Q: Which surface of gluconokinase, from Pseudomonadota, does this nanobody cover?

Target: MIVVVMGVSGCGKSTVGRMIAERLGCAFRDGDEFHSEANRAKMHAGIPLNDDDRKPWLETIRAYMDETTAGGRSLVVACSALKQRYRDVLSGPSGHVAFVYLKGDFELLQGRLAARTDHFFNPALLRSQFDALEEPADAIVVDIALPPETLVQQAVERLQARIAQRPAA

Starting nanobody: QVQLVESGGGLVQAGGSLRLSCVVSGSNFEESVYGWYRQAPGKQRELVAAIAVAGTTDYVDSVKGRFTISKDNAKKTVYLQMNSLKPEDTADYFCNLGSVYDIGTYVWGQGTQVTVSS

Co-folded model of the target and the binder:
């Protein structure tokens, strides 16, 4: 099973993703680990990535997911995956990717991000992610206002239910 | 290198108007997030106005209805239109570029001084 934990900044993708992977007994990877050195240099310099930068990055993640599936293993990946076209690249032709969407409102997430940064936090950073977000139609949606252990349990139960409904190969 | 160069500050009487400009170079202007900040003597730097990639704006309450942030993609310029200026608006004004991917990374301009006389 391949699981992508998605959402805007501050929603807890890595924390929740690691907890889900632990419960499923599988590996966890942060999607940012797959960025090229060129992309990392842009990010460190404050230069935003465009879709030409993102496409090879998403394709690298998908290749890793395909290798994992071919080895008969499971994986949880944290990736913002805000637009449907990004999720389509991650799913590929296999279609065996489950998305877990960590949903929270702007005010909750702004508060979390401001607490992690200085008084000069720019809310337009988060606003830009909400503006880009195309909410998934076919995802496991969990509310990040819930305690982390509760939302992880809900995600794991729904993921396991999807495995039980899968046709036998 | 990303550079931000502010201009348009100066001395103005209360009730007057100024337009600040911030010319941005060395970045993908349309994919960046911008803010105007200010710092009065003896005070902490505070956000005044922000503009998201798609153009959504945010303002601190004390300037709502008086200040307007905007951008011109062709000129790679961010503006702050300041109307109905008050003496408490007196400060150094700074343009800022923030990274969506590395929230701790900001690029700052040198600032432009605005003085509002009563």
């Amino acid at each position: 099973m391949i699981v992508v934990v998605m959402g805007v900044s501050g929603c807890g993708k890595s924390t929740v993703g690691r907890m889900i992977a632990e419960r499923l007994g599988c590996a966890f990877r942060d999607g940012d680990e797959f960025h090229s050195e060129a992309n990392r240099a842009k990010m460190h310099a404050g230069i935003p990535l465009n879709d030409d930068d993102r496409k090879p990055w998403l394709e690298t993640i998908r290749a890793y997911m395909d290798e994992t599936t071919a080895g008969g293993r499971s994986l949880v990946v944290a990736c913002s995956a805000l637009k449907q076209r990004y999720r389509d690249v991650l799913s590929g032709p296999s279609g065996h990717v489950a998305f877990v969407y960590l949903k929270g409102d702007f005010e909750l997430l702004q508060g979390r991000l401001a607490a992690r940064t200085d008084h000069f936090f720019n809310p337009a950073l988060l606003r830009s992610q909400f503006d880009a977000l195309e909410e998934p139609a076919d995802a496991i949606v969990v509310d990040i206002a819930l305690p982390p252990e509760t939302l992880v349990q809900q995600a794991v139960e729904r993921l396991q239910a999807r495995i039980a409904q899968r046709p036998a190969a | 290198q990303v550079q931000l160069v502010e201009s348009g500050g100066g001395l103005v009487q209360a009730g007057g108007s100024l337009r600040l400009s911030c010319v941005v170079s060395g970045s993908n202007f349309e994919e960046s997030v911008y803010g105007w900040y200010r710092q009065a003597p003896g005070k902490q730097r505070e956000l005044v106005a922000a503009i998201a990639v798609a153009g959504t704006t945010d303002y601190v309450d004390s300037v709502k209805g008086r200040f307007t942030i905007s951008k011109d993609n062709a000129k790679k310029t961010v503006y702050l239109q300041m109307n109905s200026l008050k003496p408490e608006d007196t400060a150094d004004y700074f343009c800022n570029l923030g990274s969506v991917y590395d929230i701790g990374t900001y690029v700052w301009g040198q600032g432009t001084q605005v003085t509002v006389s009563s």

A: Mainly two stretches of loop and helix, the target's Met43 to Leu49 and Phe120 to Asp131. Numbering is sequential along each chain, without an antibody scheme. Every structure, gain, loss and tie described here is computed, not measured.

Q: What comes of leucine in place of the binder's Ala52 and alanine in place of Tyr106?

A: Predicted binding is far weaker. Ala52 sat against the target's Ala124, Arg127 and Ser128, and Tyr106 against its Phe120 and Leu125. The mutant cannot be placed reliably, so crowding and lost aromatic contact are only possible causes.

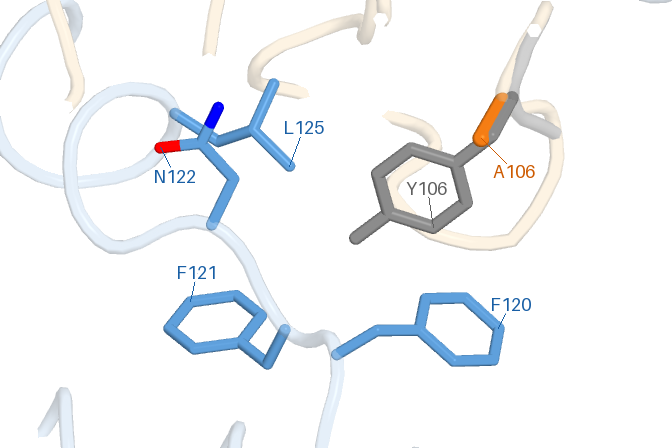
Alanine (new, orange) in place of Tyr106 (old, gray), overlaid on the earlier pose near target Phe120 and Leu125 (blue). Here and below, any dashes link polar atoms that lie close in one sampled model; a bond that most other predictions lack is treated as absent in the text.

Q: And proline in place of Leu97?

A: The predicted effect is strongly negative. Leu97 only grazed the target's Gly46, and no dependable pose emerges. Proline may distort the base of CDR3.

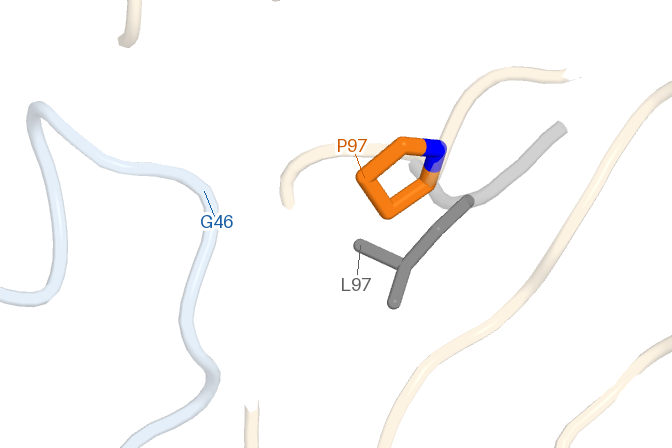
Proline in place of Leu97, near target Gly46.

Q: Glutamate in place of Gly35, with glutamine in place of Tyr106?

A: This mutant is much less likely to bind, by the model. Its placement is uncertain, but it adds charge where glycine skimmed the target's Asn122 and removes the ring that met its Phe120. Either could matter.

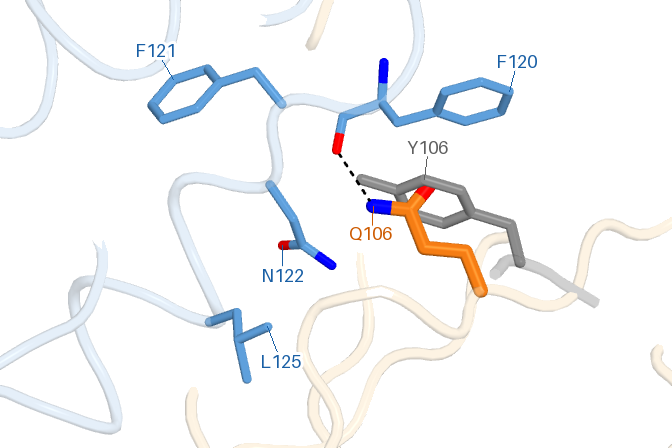
Glutamine in place of Tyr106, near target Phe120 and Leu125.

Q: What about proline in place of Ile103?

A: Predicted binding is stronger, making this the incumbent, the design that further mutations build on. Isoleucine lay against the target's Leu113, Phe121 and Leu125; proline just brushes its Ser9, Leu125 and Gln129. Binder Tyr101 now reaches target Arg54, so proline may help by shaping CDR3.

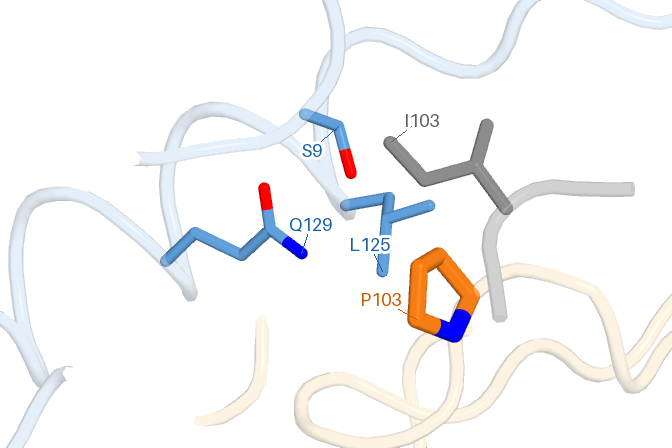
Proline in place of Ile103, near target Ser9, Leu125 and Gln129, with the old binder overlaid on the new pose.

Q: Methionine in place of Gly26?

A: It is predicted to bind far more weakly. Gly26 lightly touched the target's Ile47, and the mutant has no trustworthy pose. CDR1 may need glycine's smallness or flexibility.

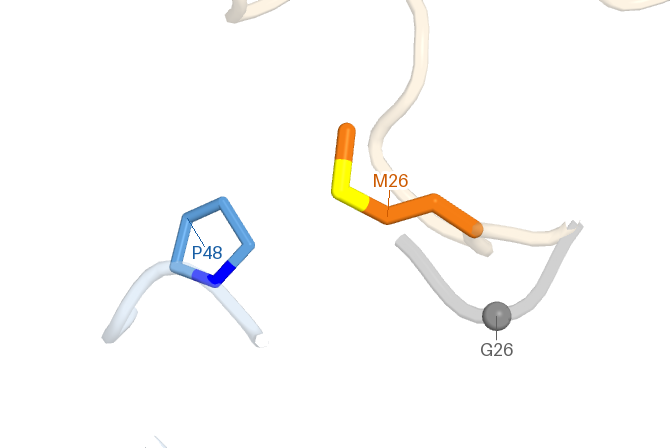
Methionine in place of Gly26, overlaid on the earlier pose near target Pro48.

Q: Glutamine in place of Gly98?

A: The predicted effect is positive, and the mutation stays. Glycine had no lasting contact, whereas glutamine grazes the target's Asn122 and Leu125, perhaps filling a gap. Binder Asp102 meanwhile trades a salt bridge with target Arg54 for contact with Met43.

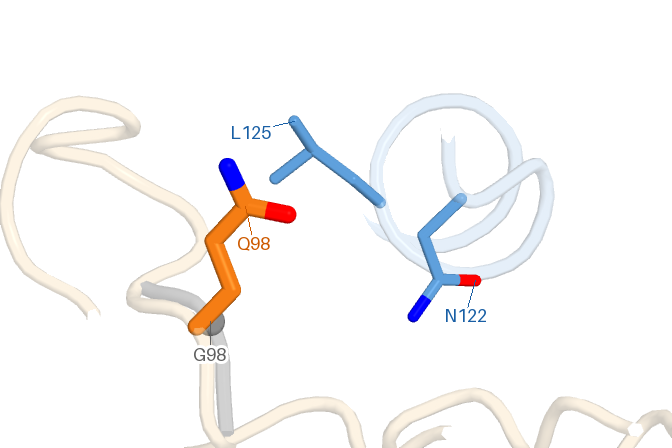
Glutamine in place of Gly98, near target Asn122 and Leu125.

Q: How about threonine in place of Val100 and asparagine in place of Pro103?

A: Predicted binding weakens. Threonine keeps the backbone hydrogen bond to target Gln129 but leans on Leu125 instead of Ser128 and Gln129. Asparagine loses proline's contact with that leucine, and binder Tyr101 leaves the target's Arg54, Leu82 and Ala132, suggesting a shifted loop.

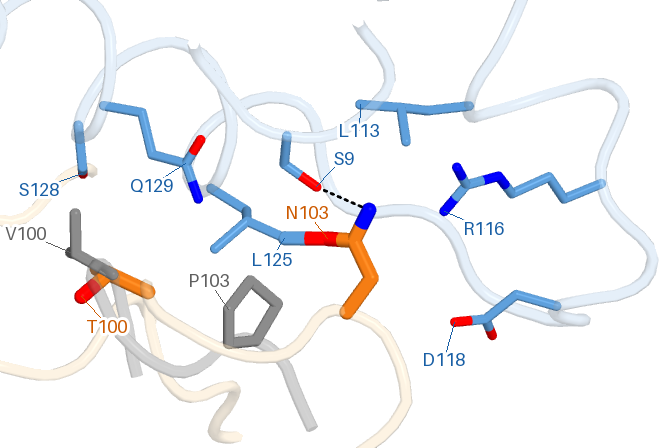
Threonine and asparagine in place of Val100 and Pro103, near target Leu125, Ser128 and Gln129.

Q: Asparagine in place of Tyr34, with phenylalanine in place of Ile51?

A: Predicted binding is about the same, so the incumbent stands. Before and after, these positions merely skim the target's Asn122 and Ala124, respectively, which may explain the tolerance.

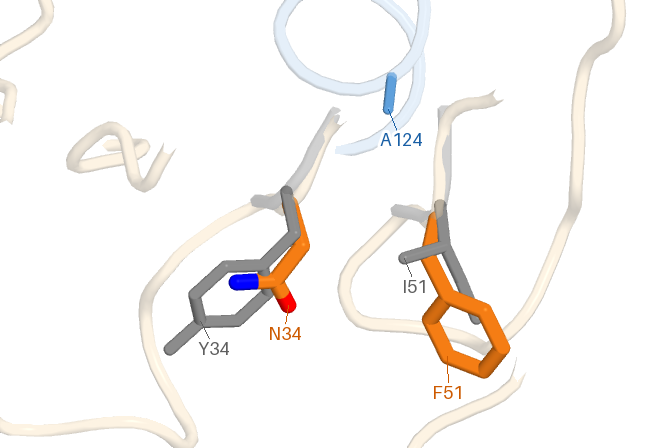
Asparagine and phenylalanine in place of Tyr34 and Ile51, with target Ala124.

Q: Alanine in place of Val53, with tyrosine in place of Thr105?

A: The model makes binding much less likely. Alanine keeps the backbone hydrogen bond to target Ser128 but loses valine's packing there. Threonine met the target's Met43, Gly46 and Ile47; tyrosine retains only Met43. Either loss could be responsible.

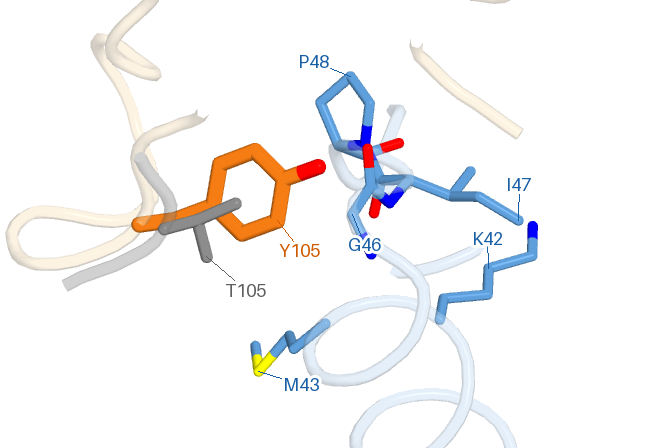
Tyrosine in place of Thr105, near target Met43, Gly46 and Ile47.

Q: Isoleucine in place of Leu97?

A: The predicted effect is negative. Leucine's faint contacts with target Gly46 and Pro48 vanish, as does binder Tyr101's with target Ala132. Branching nearer the backbone may nudge CDR3.

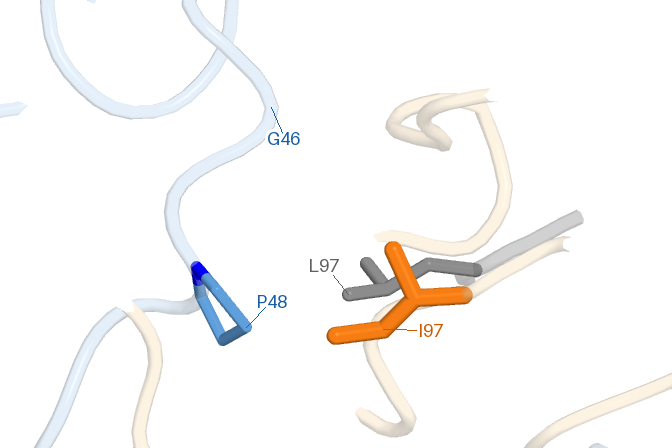
Isoleucine in place of Leu97, near target Gly46 and Pro48.

Q: And threonine in place of Val53?

A: The predicted effect is neutral, and valine stays. Similarly shaped, threonine preserves the packing and backbone hydrogen bond with target Ser128. Its added hydrogen bond to that serine brings no evident benefit.

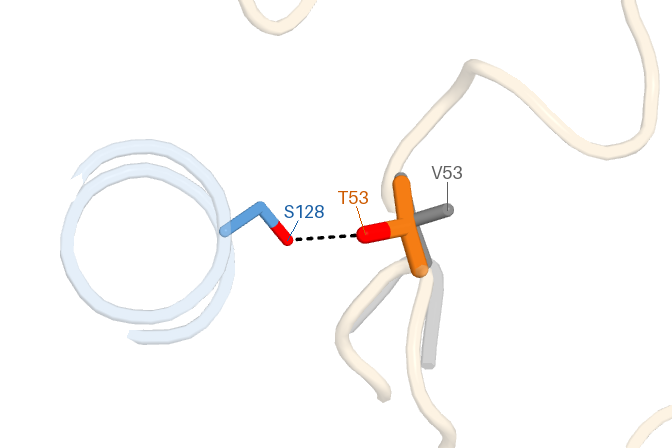
Threonine in place of Val53, beside target Ser128.

Q: Leucine in place of Ala52, with asparagine in place of Ser99?

A: Predicted binding is much weaker. Leucine adds target Arg127 to alanine's contact with Ala124, but binder Thr56 and Asp58 lose their packing against that arginine, suggesting crowding. Asparagine stays against target Pro48 and gains a hydrogen bond to Arg54. Neither mutation can be blamed alone.

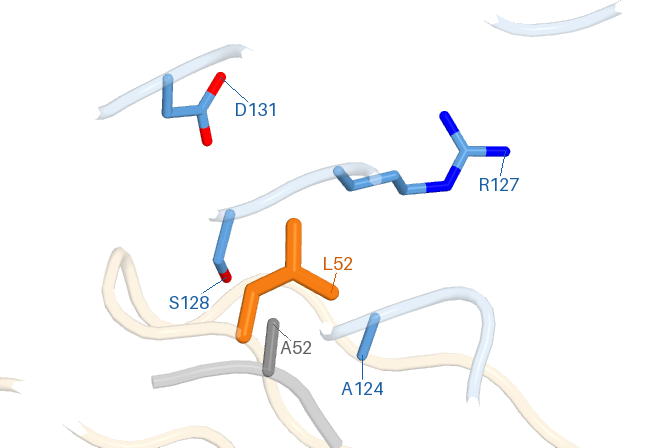
Leucine in place of Ala52, near target Ala124 and Arg127.

Q: Methionine in place of Pro103?

A: This mutant is predicted to bind more weakly. Both residues rest against target Leu125, so contacts don't explain it; proline's backbone restraint may be what counts.

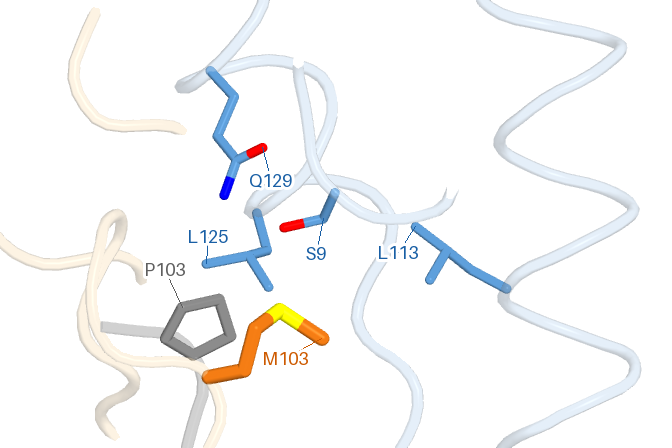
Methionine in place of Pro103, near target Leu113 and Leu125.

Q: What of phenylalanine in place of Tyr101 and glutamate in place of Asp102?

A: The pair is predicted to bind more tightly and becomes the incumbent. The ring still meets the target's Arg54, Leu82 and Ala132, though not Tyr86. Glutamate keeps aspartate's contacts with target Met43 and Leu49 and adds a salt bridge to Arg54, plausibly through longer reach. Either mutation may contribute.

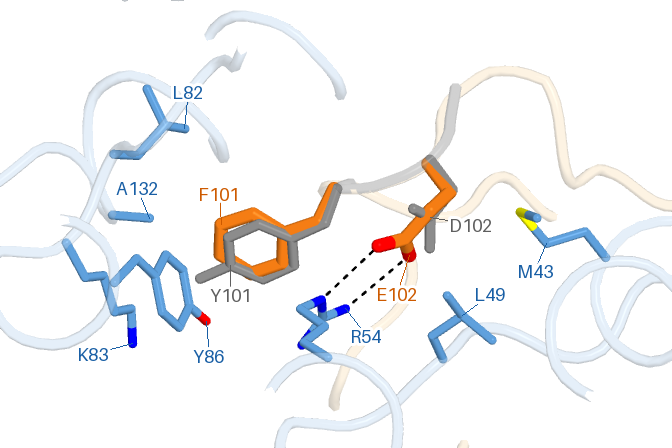
Phenylalanine and glutamate in place of Tyr101 and Asp102, near target Met43, Arg54 and Leu82.

Q: Tyrosine in place of Ser32, with alanine in place of Ser99?

A: Binding is more likely, by the model, and both carry forward. Ser32 hardly reached target Pro48; tyrosine lies against it and hydrogen-bonds to the Gly46 backbone. Position 99 keeps its Pro48 contact, joined by binder Asn28 and Glu31, although binder Tyr37 loses its hydrogen bond to target Phe120. Aromatic rings suit proline, but the credit belongs to the pair.

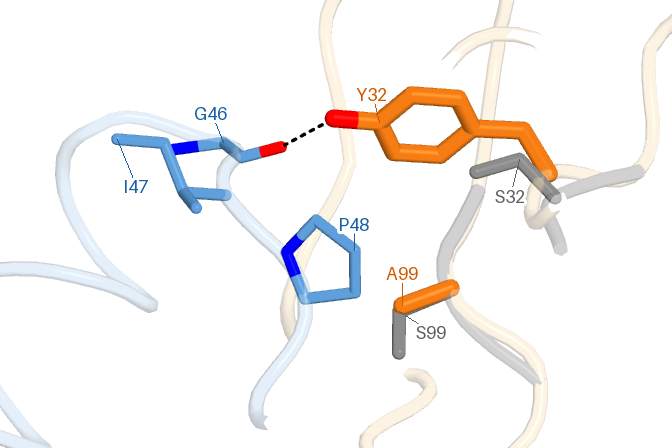
Tyrosine and alanine in place of Ser32 and Ser99, near target Gly46 and Pro48.

Q: Isoleucine in place of Leu97, with tyrosine in place of Phe101?

A: Predicted binding is essentially unchanged, and the incumbent remains. Isoleucine loses a glancing contact with target Gly46, while either ring now meets the target's Arg54, Leu82, Lys83, Tyr86 and Ala132.

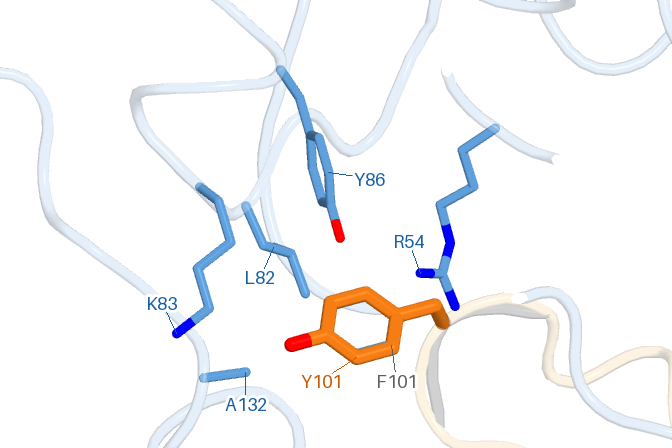
Tyrosine in place of Phe101, near target Arg54, Leu82 and Tyr86.

Q: Which design is best overall?

A: The incumbent carrying Tyr32, Gln98, Ala99, Phe101, Glu102 and Pro103. Its predicted binding is far stronger than the starting nanobody's, with a confidently modelled interface.

Final nanobody: QVQLVESGGGLVQAGGSLRLSCVVSGSNFEEYVYGWYRQAPGKQRELVAAIAVAGTTDYVDSVKGRFTISKDNAKKTVYLQMNSLKPEDTADYFCNLQAVFEPGTYVWGQGTQVTVSS

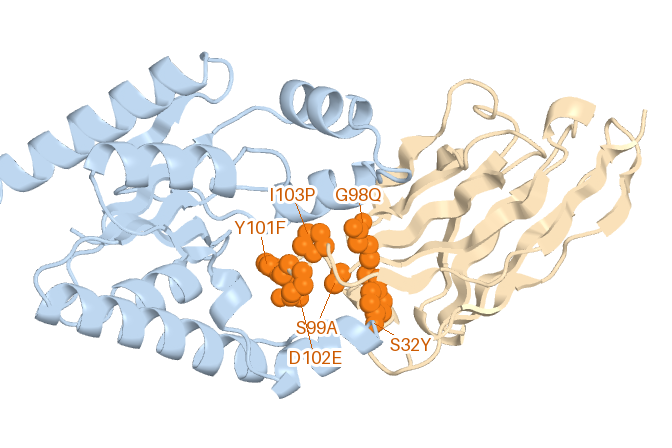
The final complex, target pale blue and binder pale orange, with mutated side chains as orange spheres.

Q: What does this target want from a binder?

A: In CDR3, the predictions favor an aromatic ring at 101 against the target's Leu82 and Ala132, glutamate at 102 beside its Arg54, proline at 103 and glutamine at 98. Tyrosine at 32 with alanine at 99 suits the target's Pro48 loop. The binder's aromatic Tyr37, Tyr106 and Trp108 gather around target Phe120, Asp58 pairs with target Arg127, and valine or threonine at 53 fits target Ser128.

They disfavor methionine at binder position 26 or 103 and proline at 97, where isoleucine alone also costs. Leucine at 52, tyrosine at 105 and losing the ring at 106 look risky too, though each appears only alongside another mutation.